The site on this target, a DUF2007 domain-containing protein from Brevundimonas, posed a mixed chemical problem. A binder had to satisfy the backbone hydrogen bonds of an exposed strand edge, cover the greasy face of a neighboring helix and accommodate a charged loop.

Target sequence: MSYLVTYEAGEKDLATCVSDDRAALRLAALFEAQGLTGVIIQDGGTGEVFSPVAFRLRCGQGSQATRGVD

Starting minibinder, 76 residues: NPPIVEFLIKAKDYGMVISFEGGRLVIRTFDPNGRLLKEEEKNVTVEEFIRILRRIAEKDGELVPLVNAVLKFLQQ

Computed backbone of the complex, before any changes:
């Protein structure tokens, strides 16, 4: 299963594909730390789009999800 | 196992897919119509991959935030 992590870029469509959900969350946080806006995570199989917060909650079913971790 | 990283760049005048998995680097370049123009594959260290990414960002400054994030990701 793969995830696409994107952010608002000028005239380019830029995406980074990672193979696991923890990698997707880390990459999204690294984009946000730079002040980038519009950071989303998209499930490459279903096309579902998540905010990083929503994605963390979805992935926390087998582990603890902590609000405000960032 | 190191994480698999692949990133896709789609611009009006070119497309590029860069994959790095287990020391194997594959770079595919496409024209605007999706036709494969070039494919390079080689084994590189993480340090060599970092140098390649920096060179790409030097040629296209819009890629700098993506490259910065990938570099920090690889260092963890």
């Amino acid at each position: 299963m793969s995830y696409l992590v994107t952010y608002e870029a000028g005239e380019k469509d830029l995406a980074t594909c990672v193979s696991d959900d923890r990698a997707a969350l880390r990459l999204a946080a690294l984009f946000e730390a730079q002040g980038l806006t519009g950071v989303i995570i998209q499930d490459g199989g279903t096309g579902e789009v998540f905010s990083p917060v929503a994605f963390r909650l979805r992935c926390g079913q087998g582990s603890q999800a902590t609000r405000g971790v960032d | 196992n190191p994480p698999i990283v692949e990133f896709l760049i789609k611009a009006k005048d070119y497309g590029m897919v860069i994959s790095f998995e287990g020391g194997r680097l594959v770079i595919r370049t496409f024209d605007p119509n999706g036709r494969l123009l070039k494919e390079e594959e080689k084994n590189v260290t993480v340090e060599e991959f970092i140098r390649i990414l920096r060179r790409i960002a030097e040629k296209d400054g819009e890629l700098v935030p993506l490259v910065n994030a990938v570099l920090k990701f690889l260092q963890q």

All structures and outcomes here were computed, and none was measured. Each mutant changed only the binder and was compared with the working design, the best one up to that point.

## Mutant 1

The change p.Lys10Tyr replaced a first-strand residue whose backbone paired with target Asp13. It seemed to hurt predicted binding and was dropped. No reliable pose emerged. Since tyrosine offers the same backbone groups, lysine's charge or flexibility may have mattered.

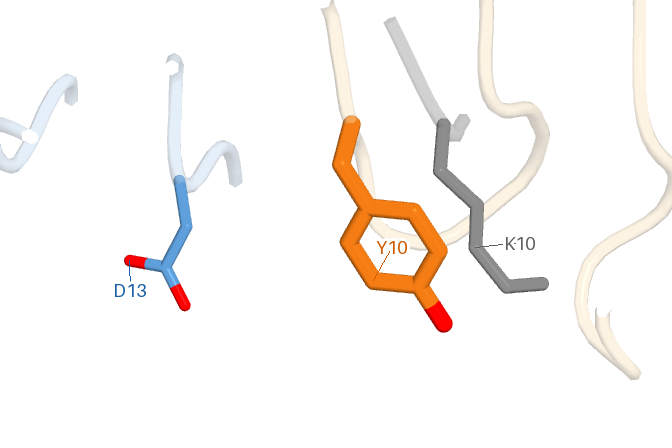
The change p.Lys10Tyr beside target Asp13, with the old side chain gray, the new one orange and target residues blue. Throughout, dashed lines are the polar contacts of just the one model drawn; the description keeps to bonds found in a majority of the models.

## Mutant 2

Here p.Lys10Tyr, opposite target Asp13, was joined by p.Glu62Lys, at a second-helix residue salt-bridged to target Lys12. The computed verdict was a loss. The binder could not be placed with confidence. Charge repulsion was plausible, but the tyrosine had already hurt alone.

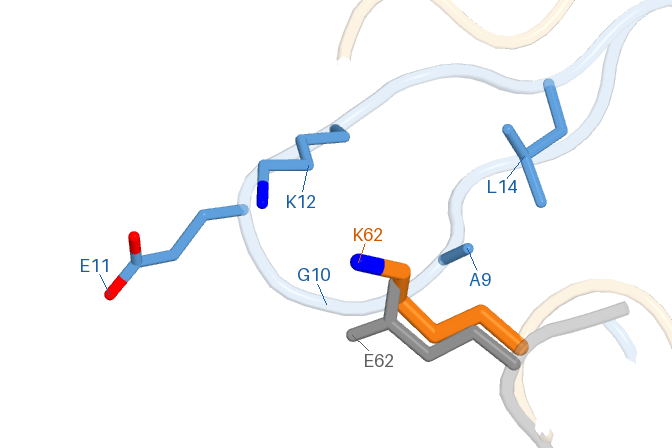
The change p.Glu62Lys near target Glu11, Lys12 and Leu14.

## Mutant 3

In the first strand, p.Phe7Ile removed a ring that rested on target Thr16. Once it was introduced, the binder was predicted to bind far more tightly, and this became the working design. Ile7 only grazed target Ala15 and Thr16, but binder Leu66 reached target Leu14, and binder Phe73 reached target Val18 and Leu27. The smaller side chain probably let the second helix settle closer.

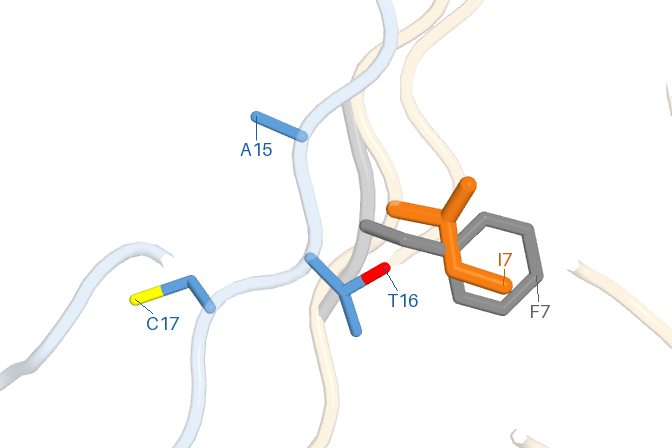
The change p.Phe7Ile beside target Ala15, Thr16 and Cys17.

## Mutant 4

The changes p.Ile9Arg and p.Lys10Ser altered strand residues that touched target Leu14 and paired with target Asp13, respectively. With both, the modelled association deteriorated sharply. No dependable pose remained. Putting a charge against leucine was a likely cost, although neither change was isolated.

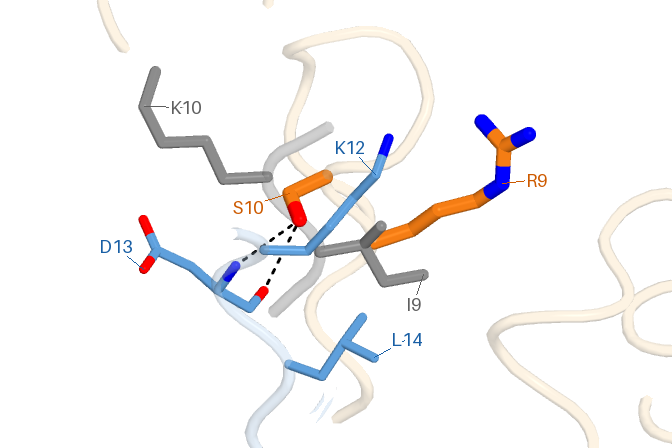
The changes p.Ile9Arg and p.Lys10Ser near target Lys12, Asp13 and Leu14.

## Mutant 5

This mutant combined p.Val5Trp, where valine brushed target Thr16 and Cys17, with p.Gln76Glu, where the terminal glutamine brushed target Arg26. It was annotated as binding far worse in prediction. Trp5 lay against target Thr16 and Glu76 formed a salt bridge with target Arg26, but binder Leu8 and Leu66 lost their packing against target Ala15 and Leu14, respectively. The bulky indole may have shifted the interface.

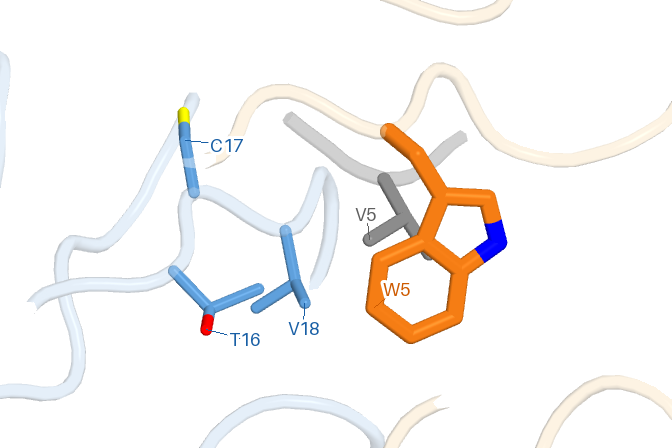
The change p.Val5Trp beside target Thr16, Cys17 and Val18.

## Mutant 6

In the second helix, p.Leu63Ile reshaped a side chain touching target Leu14. The change appeared to hurt computed binding. Ile63 met target Lys12 and Leu14, while binder Phe73 lost target Leu27. Leucine's shape perhaps seated the helix better.

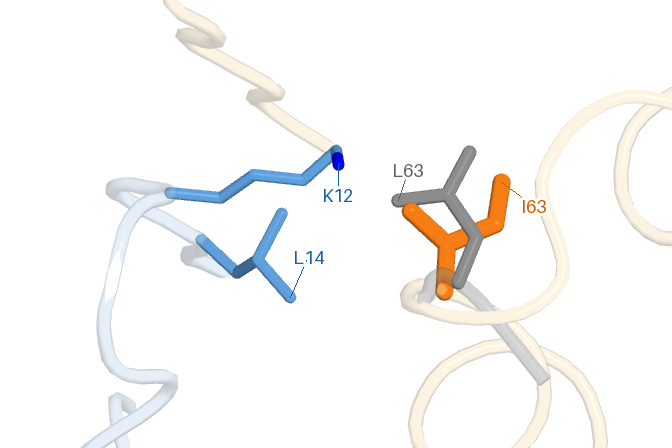
The change p.Leu63Ile beside target Lys12 and Leu14.

## Mutant 7

The change p.Leu8Ile affected a strand residue that met target Ala15 through both backbone pairing and packing. The predicted verdict was neutral, so leucine stayed. Ile8 kept both interactions, suggesting that either branching pattern fitted.

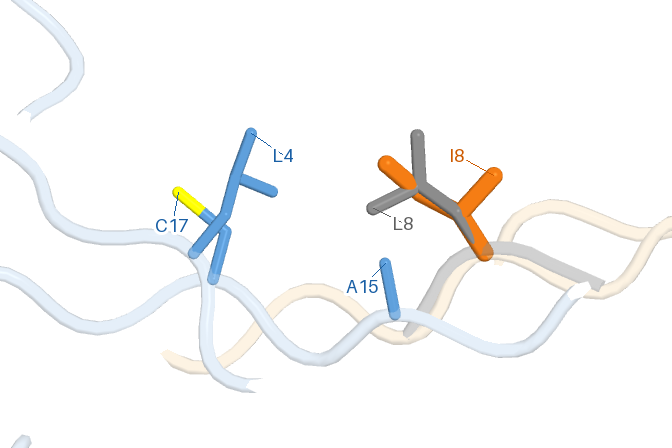
The change p.Leu8Ile near target Leu4, Ala15 and Cys17.

## Mutant 8

The change p.Ile4Gln, at a loop residue lying against target Ser19, came with p.Ile7Tyr, at the light contact with target Ala15 and Thr16. Once they were introduced, expected binding became far weaker. No trustworthy pose resulted. A ring at binder position 7 may have restored crowding, though the glutamine could also have contributed.

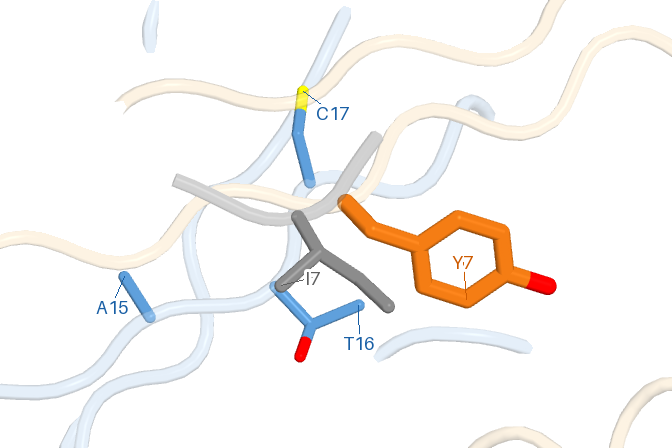
The change p.Ile7Tyr beside target Ala15, Thr16 and Cys17.

## Mutant 9

The change p.Val64Arg fell on a second-helix residue without lasting target contact. With it, the modelled association seemed to hold, and valine was retained. Arg64 also stayed clear of the target, which probably explained the tolerance, although binder Phe73 lost touch with target Leu27.

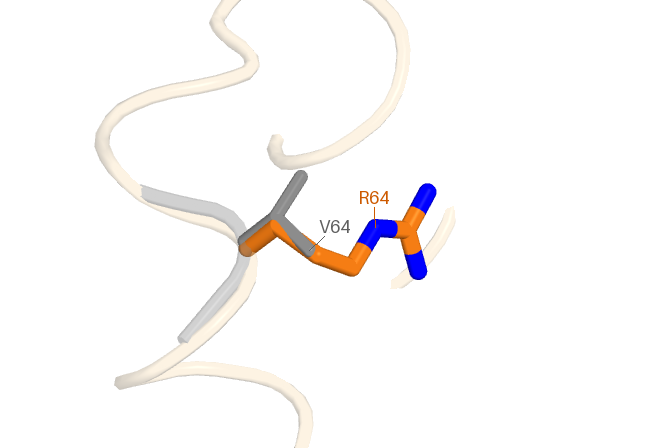
The change p.Val64Arg, with no target residue near enough to draw.

## Mutant 10

Next, p.Leu63Phe enlarged the helix residue facing target Leu14. The annotation was worse predicted binding. Phe63 touched target Lys12 and Leu14, and hydrogen bonds appeared elsewhere, but binder Ala11 and Glu62 lost packing against target Lys12, as did binder Leu8 against target Ala15. The ring may have crowded the target's loop.

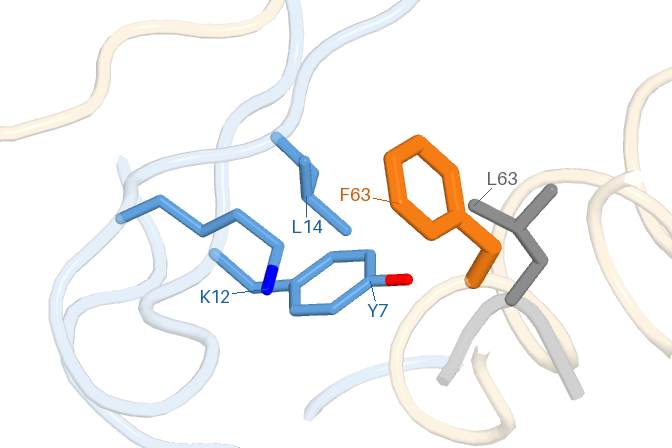
The change p.Leu63Phe near target Tyr7, Lys12 and Leu14.

## Mutant 11

The changes p.Ile7Asn and p.Leu8Lys replaced adjacent strand residues, the first skimming target Ala15 and Thr16, the second paired with and resting on that alanine. Together they seemed to hurt predicted binding badly. No convincing pose was found. Polar side chains probably suited this largely nonpolar stretch poorly, but their separate effects were unknown.

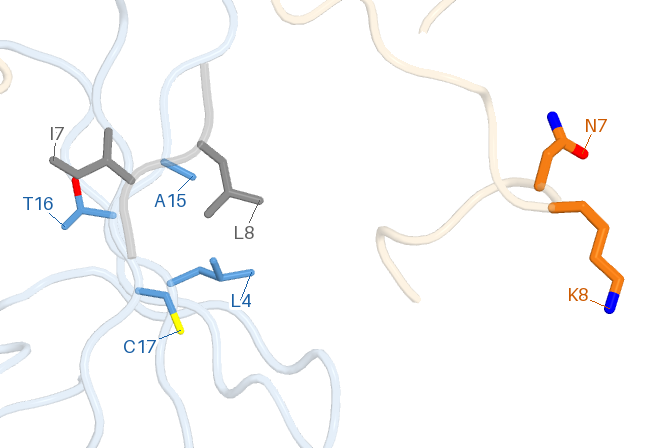
The changes p.Ile7Asn and p.Leu8Lys, laid onto the earlier pose, near target Leu4, Ala15, Thr16 and Cys17.

## Mutant 12

The change p.Leu63Asp put a carboxylate where leucine had covered target Leu14. The computed verdict was a loss. Asp63 traded that contact for a salt bridge with target Lys12, which apparently did not repay the lost hydrophobic packing.

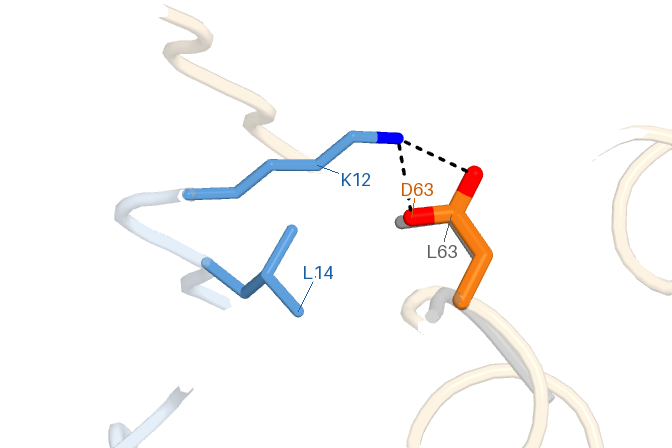
The change p.Leu63Asp beside target Lys12 and Leu14.

## Mutant 13

The second helix received p.Pro65Leu and p.Ala69Val. Proline had made a backbone hydrogen bond to target Gln34 and touched target Leu36, while alanine sat against target Leu30 and Phe31. Once both changes were in, the binder became weaker in prediction. Leu65 only skimmed proline's partners, Val69 added target Gln34, and binder Leu66 lost target Tyr7 while gaining target Phe31. The combined bulk may have displaced the helix.

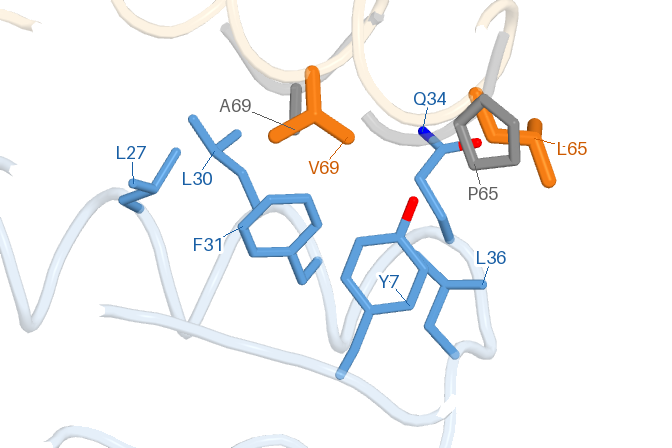
The changes p.Pro65Leu and p.Ala69Val near target Tyr7, Leu30, Phe31, Gln34 and Leu36.

## Mutant 14

The change p.Ile4Pro, at the loop contact with target Ser19, accompanied p.Leu66Ile, where leucine touched target Tyr7 and Leu14 and made a backbone hydrogen bond to that tyrosine. With both, the modelled association seemed to improve, and this became the working design. Ile66 lost the hydrogen bond but added target Ala15, Thr16 and Phe31. Pro4 made only glancing contact, while binder Val5 and Leu8 gained target Val18 and Leu4, respectively. Either broader packing or a stiffer entry into the strand could have helped.

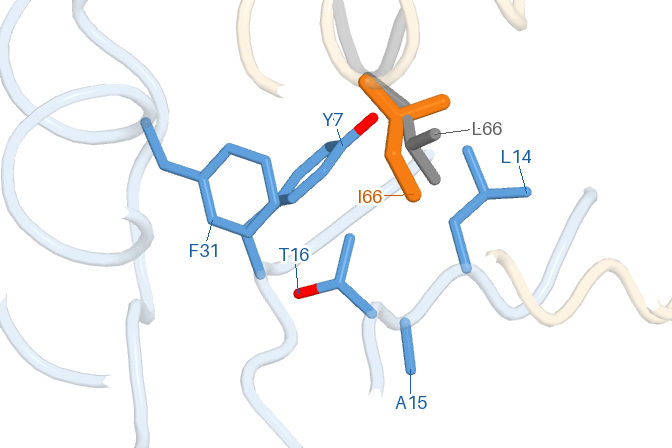
The change p.Leu66Ile among target Tyr7, Leu14, Ala15, Thr16 and Phe31.

## Mutant 15

Here p.Glu6Tyr altered the backbone partner of target Cys17, and p.Ala69Met lengthened the residue against target Leu30 and Phe31. The pair was annotated as worsening computed binding. Tyr6 touched target Cys17 and hydrogen-bonded to target Thr16, but the original pairing was gone. Met69 reached target Thr16 and Leu27 instead, and binder Pro65 lost its bond to target Gln34. Disturbed strand pairing or a wedged helix might have been responsible.

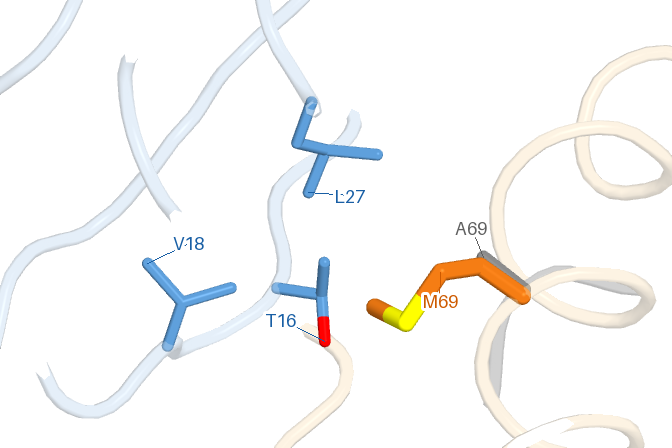
The change p.Ala69Met, with the old binder laid onto the new pose, near target Thr16, Val18 and Leu27.

## Mutant 16

The change p.Lys72Gln replaced a helix residue that lay along target Leu30 and shared a backbone hydrogen bond with target Arg26. It seemed to do little to predicted binding and was not kept. Gln72 retained only the leucine contact, so the hydrogen bond appeared dispensable.

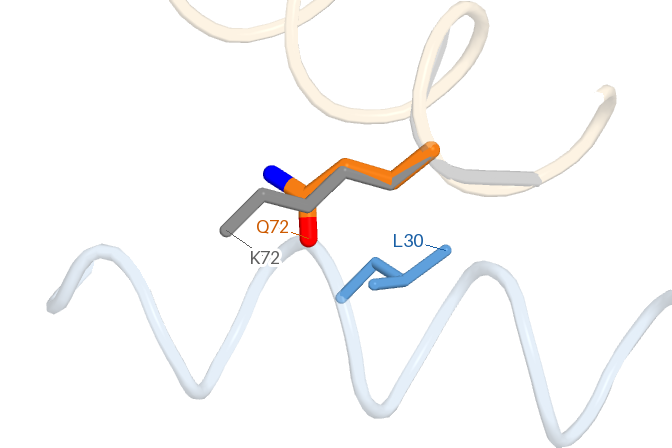
The change p.Lys72Gln beside target Leu30.

## Mutant 17

This mutant carried p.Lys10Arg, at the backbone partner of target Asp13, and p.Pro32Ala, at a loop residue without persistent target contact. The computed verdict was neutral, and neither was adopted. Arg10 preserved the pairing, consistent with a long, positive side chain suiting the nearby acid.

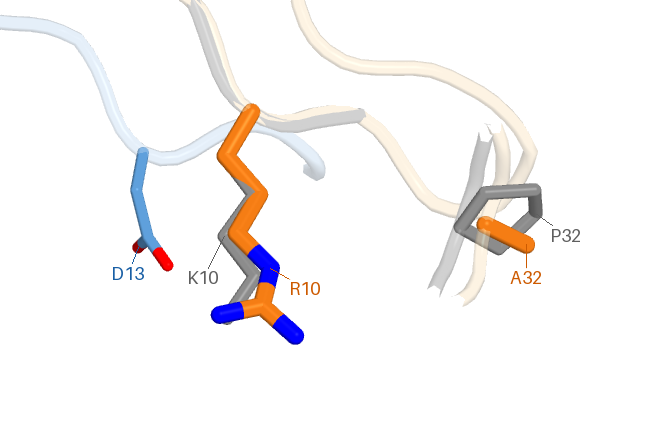
The changes p.Lys10Arg and p.Pro32Ala, shown with target Asp13.

## Mutant 18

The change p.Leu8Ile recurred, now with leucine touching target Leu4 as well as its backbone partner, target Ala15. Predicted binding was annotated as essentially unchanged, and leucine stayed. Ile8 kept both interactions with the alanine and lost target Leu4, apparently a minor contact.

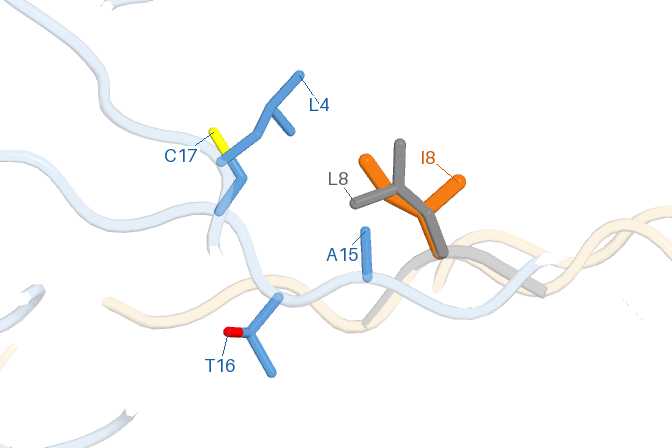
The change p.Leu8Ile near target Leu4, Ala15, Thr16 and Cys17.

## Mutant 19

The change p.Asn1Ser, at a terminus with no stable target contact, came with p.Ile66Leu, where isoleucine touched target Tyr7, Leu14, Ala15, Thr16 and Phe31. The pair seemed to do little to modelled binding and was not kept. Leu66 resumed its narrower packing and its hydrogen bond to target Tyr7, while binder Val5 and Leu8 lost target Val18 and Leu4. This hinted that binder Pro4 mattered more than Ile66 in mutant 14, although the proline was never tested alone.

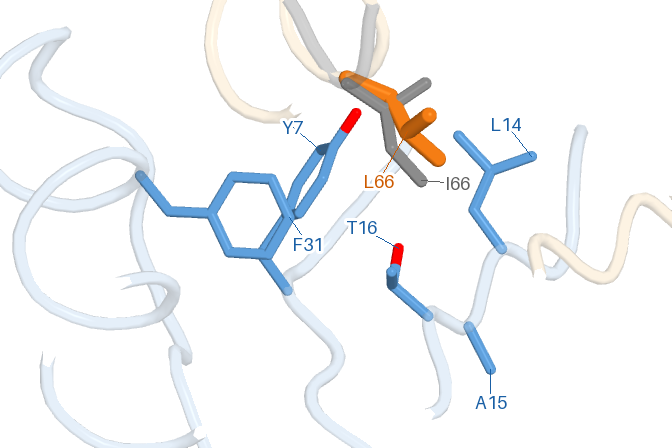
The change p.Ile66Leu among target Tyr7, Leu14, Ala15, Thr16 and Phe31.

## What the predictions favored

The best design overall was mutant 14, carrying p.Ile4Pro, p.Phe7Ile and p.Leu66Ile. It ranked far above the start, with a confidently predicted interface.

Final sequence: NPPPVEILIKAKDYGMVISFEGGRLVIRTFDPNGRLLKEEEKNVTVEEFIRILRRIAEKDGELVPIVNAVLKFLQQ

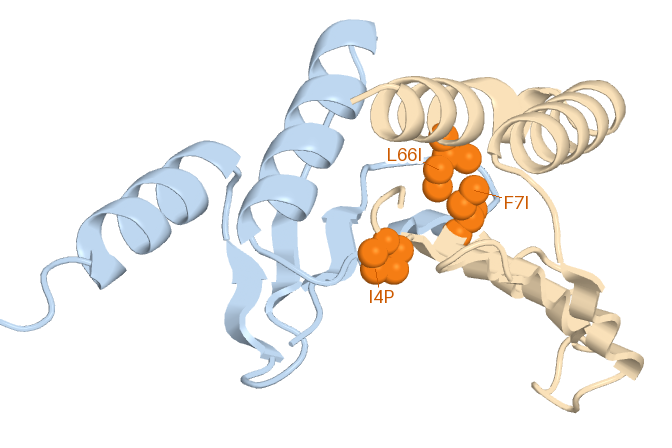
The final complex, with the target pale blue, the binder pale orange and side chains that differ from the start as orange spheres.

The predictions favored a binder strand whose positions 6, 8 and 10 paired with the backbone of target Cys17, Ala15 and Asp13. The clearest gain came from isoleucine in place of phenylalanine at binder position 7. Leucine or isoleucine served at 8, lysine or arginine served at 10, and proline at 4 possibly helped.

Beside that strand, the favored binder covered target Leu14 with Ile9, Leu63 and either isoleucine or leucine at 66. Its compact Pro65 and Ala69 and aromatic Phe73 lay along the target helix, while its acidic Asp60 and Glu62 met target Lys12. Binder positions 1, 32, 64 and 72 tolerated the changes tried.

The predictions disfavored tyrosine at binder position 10 and every replacement tried at 63. With less certainty, because the changes came in pairs, they also argued against extra bulk at 5, 6, 65 and 69 and polar side chains at 7 through 9. New salt bridges did not rescue mutants that had lost nonpolar packing.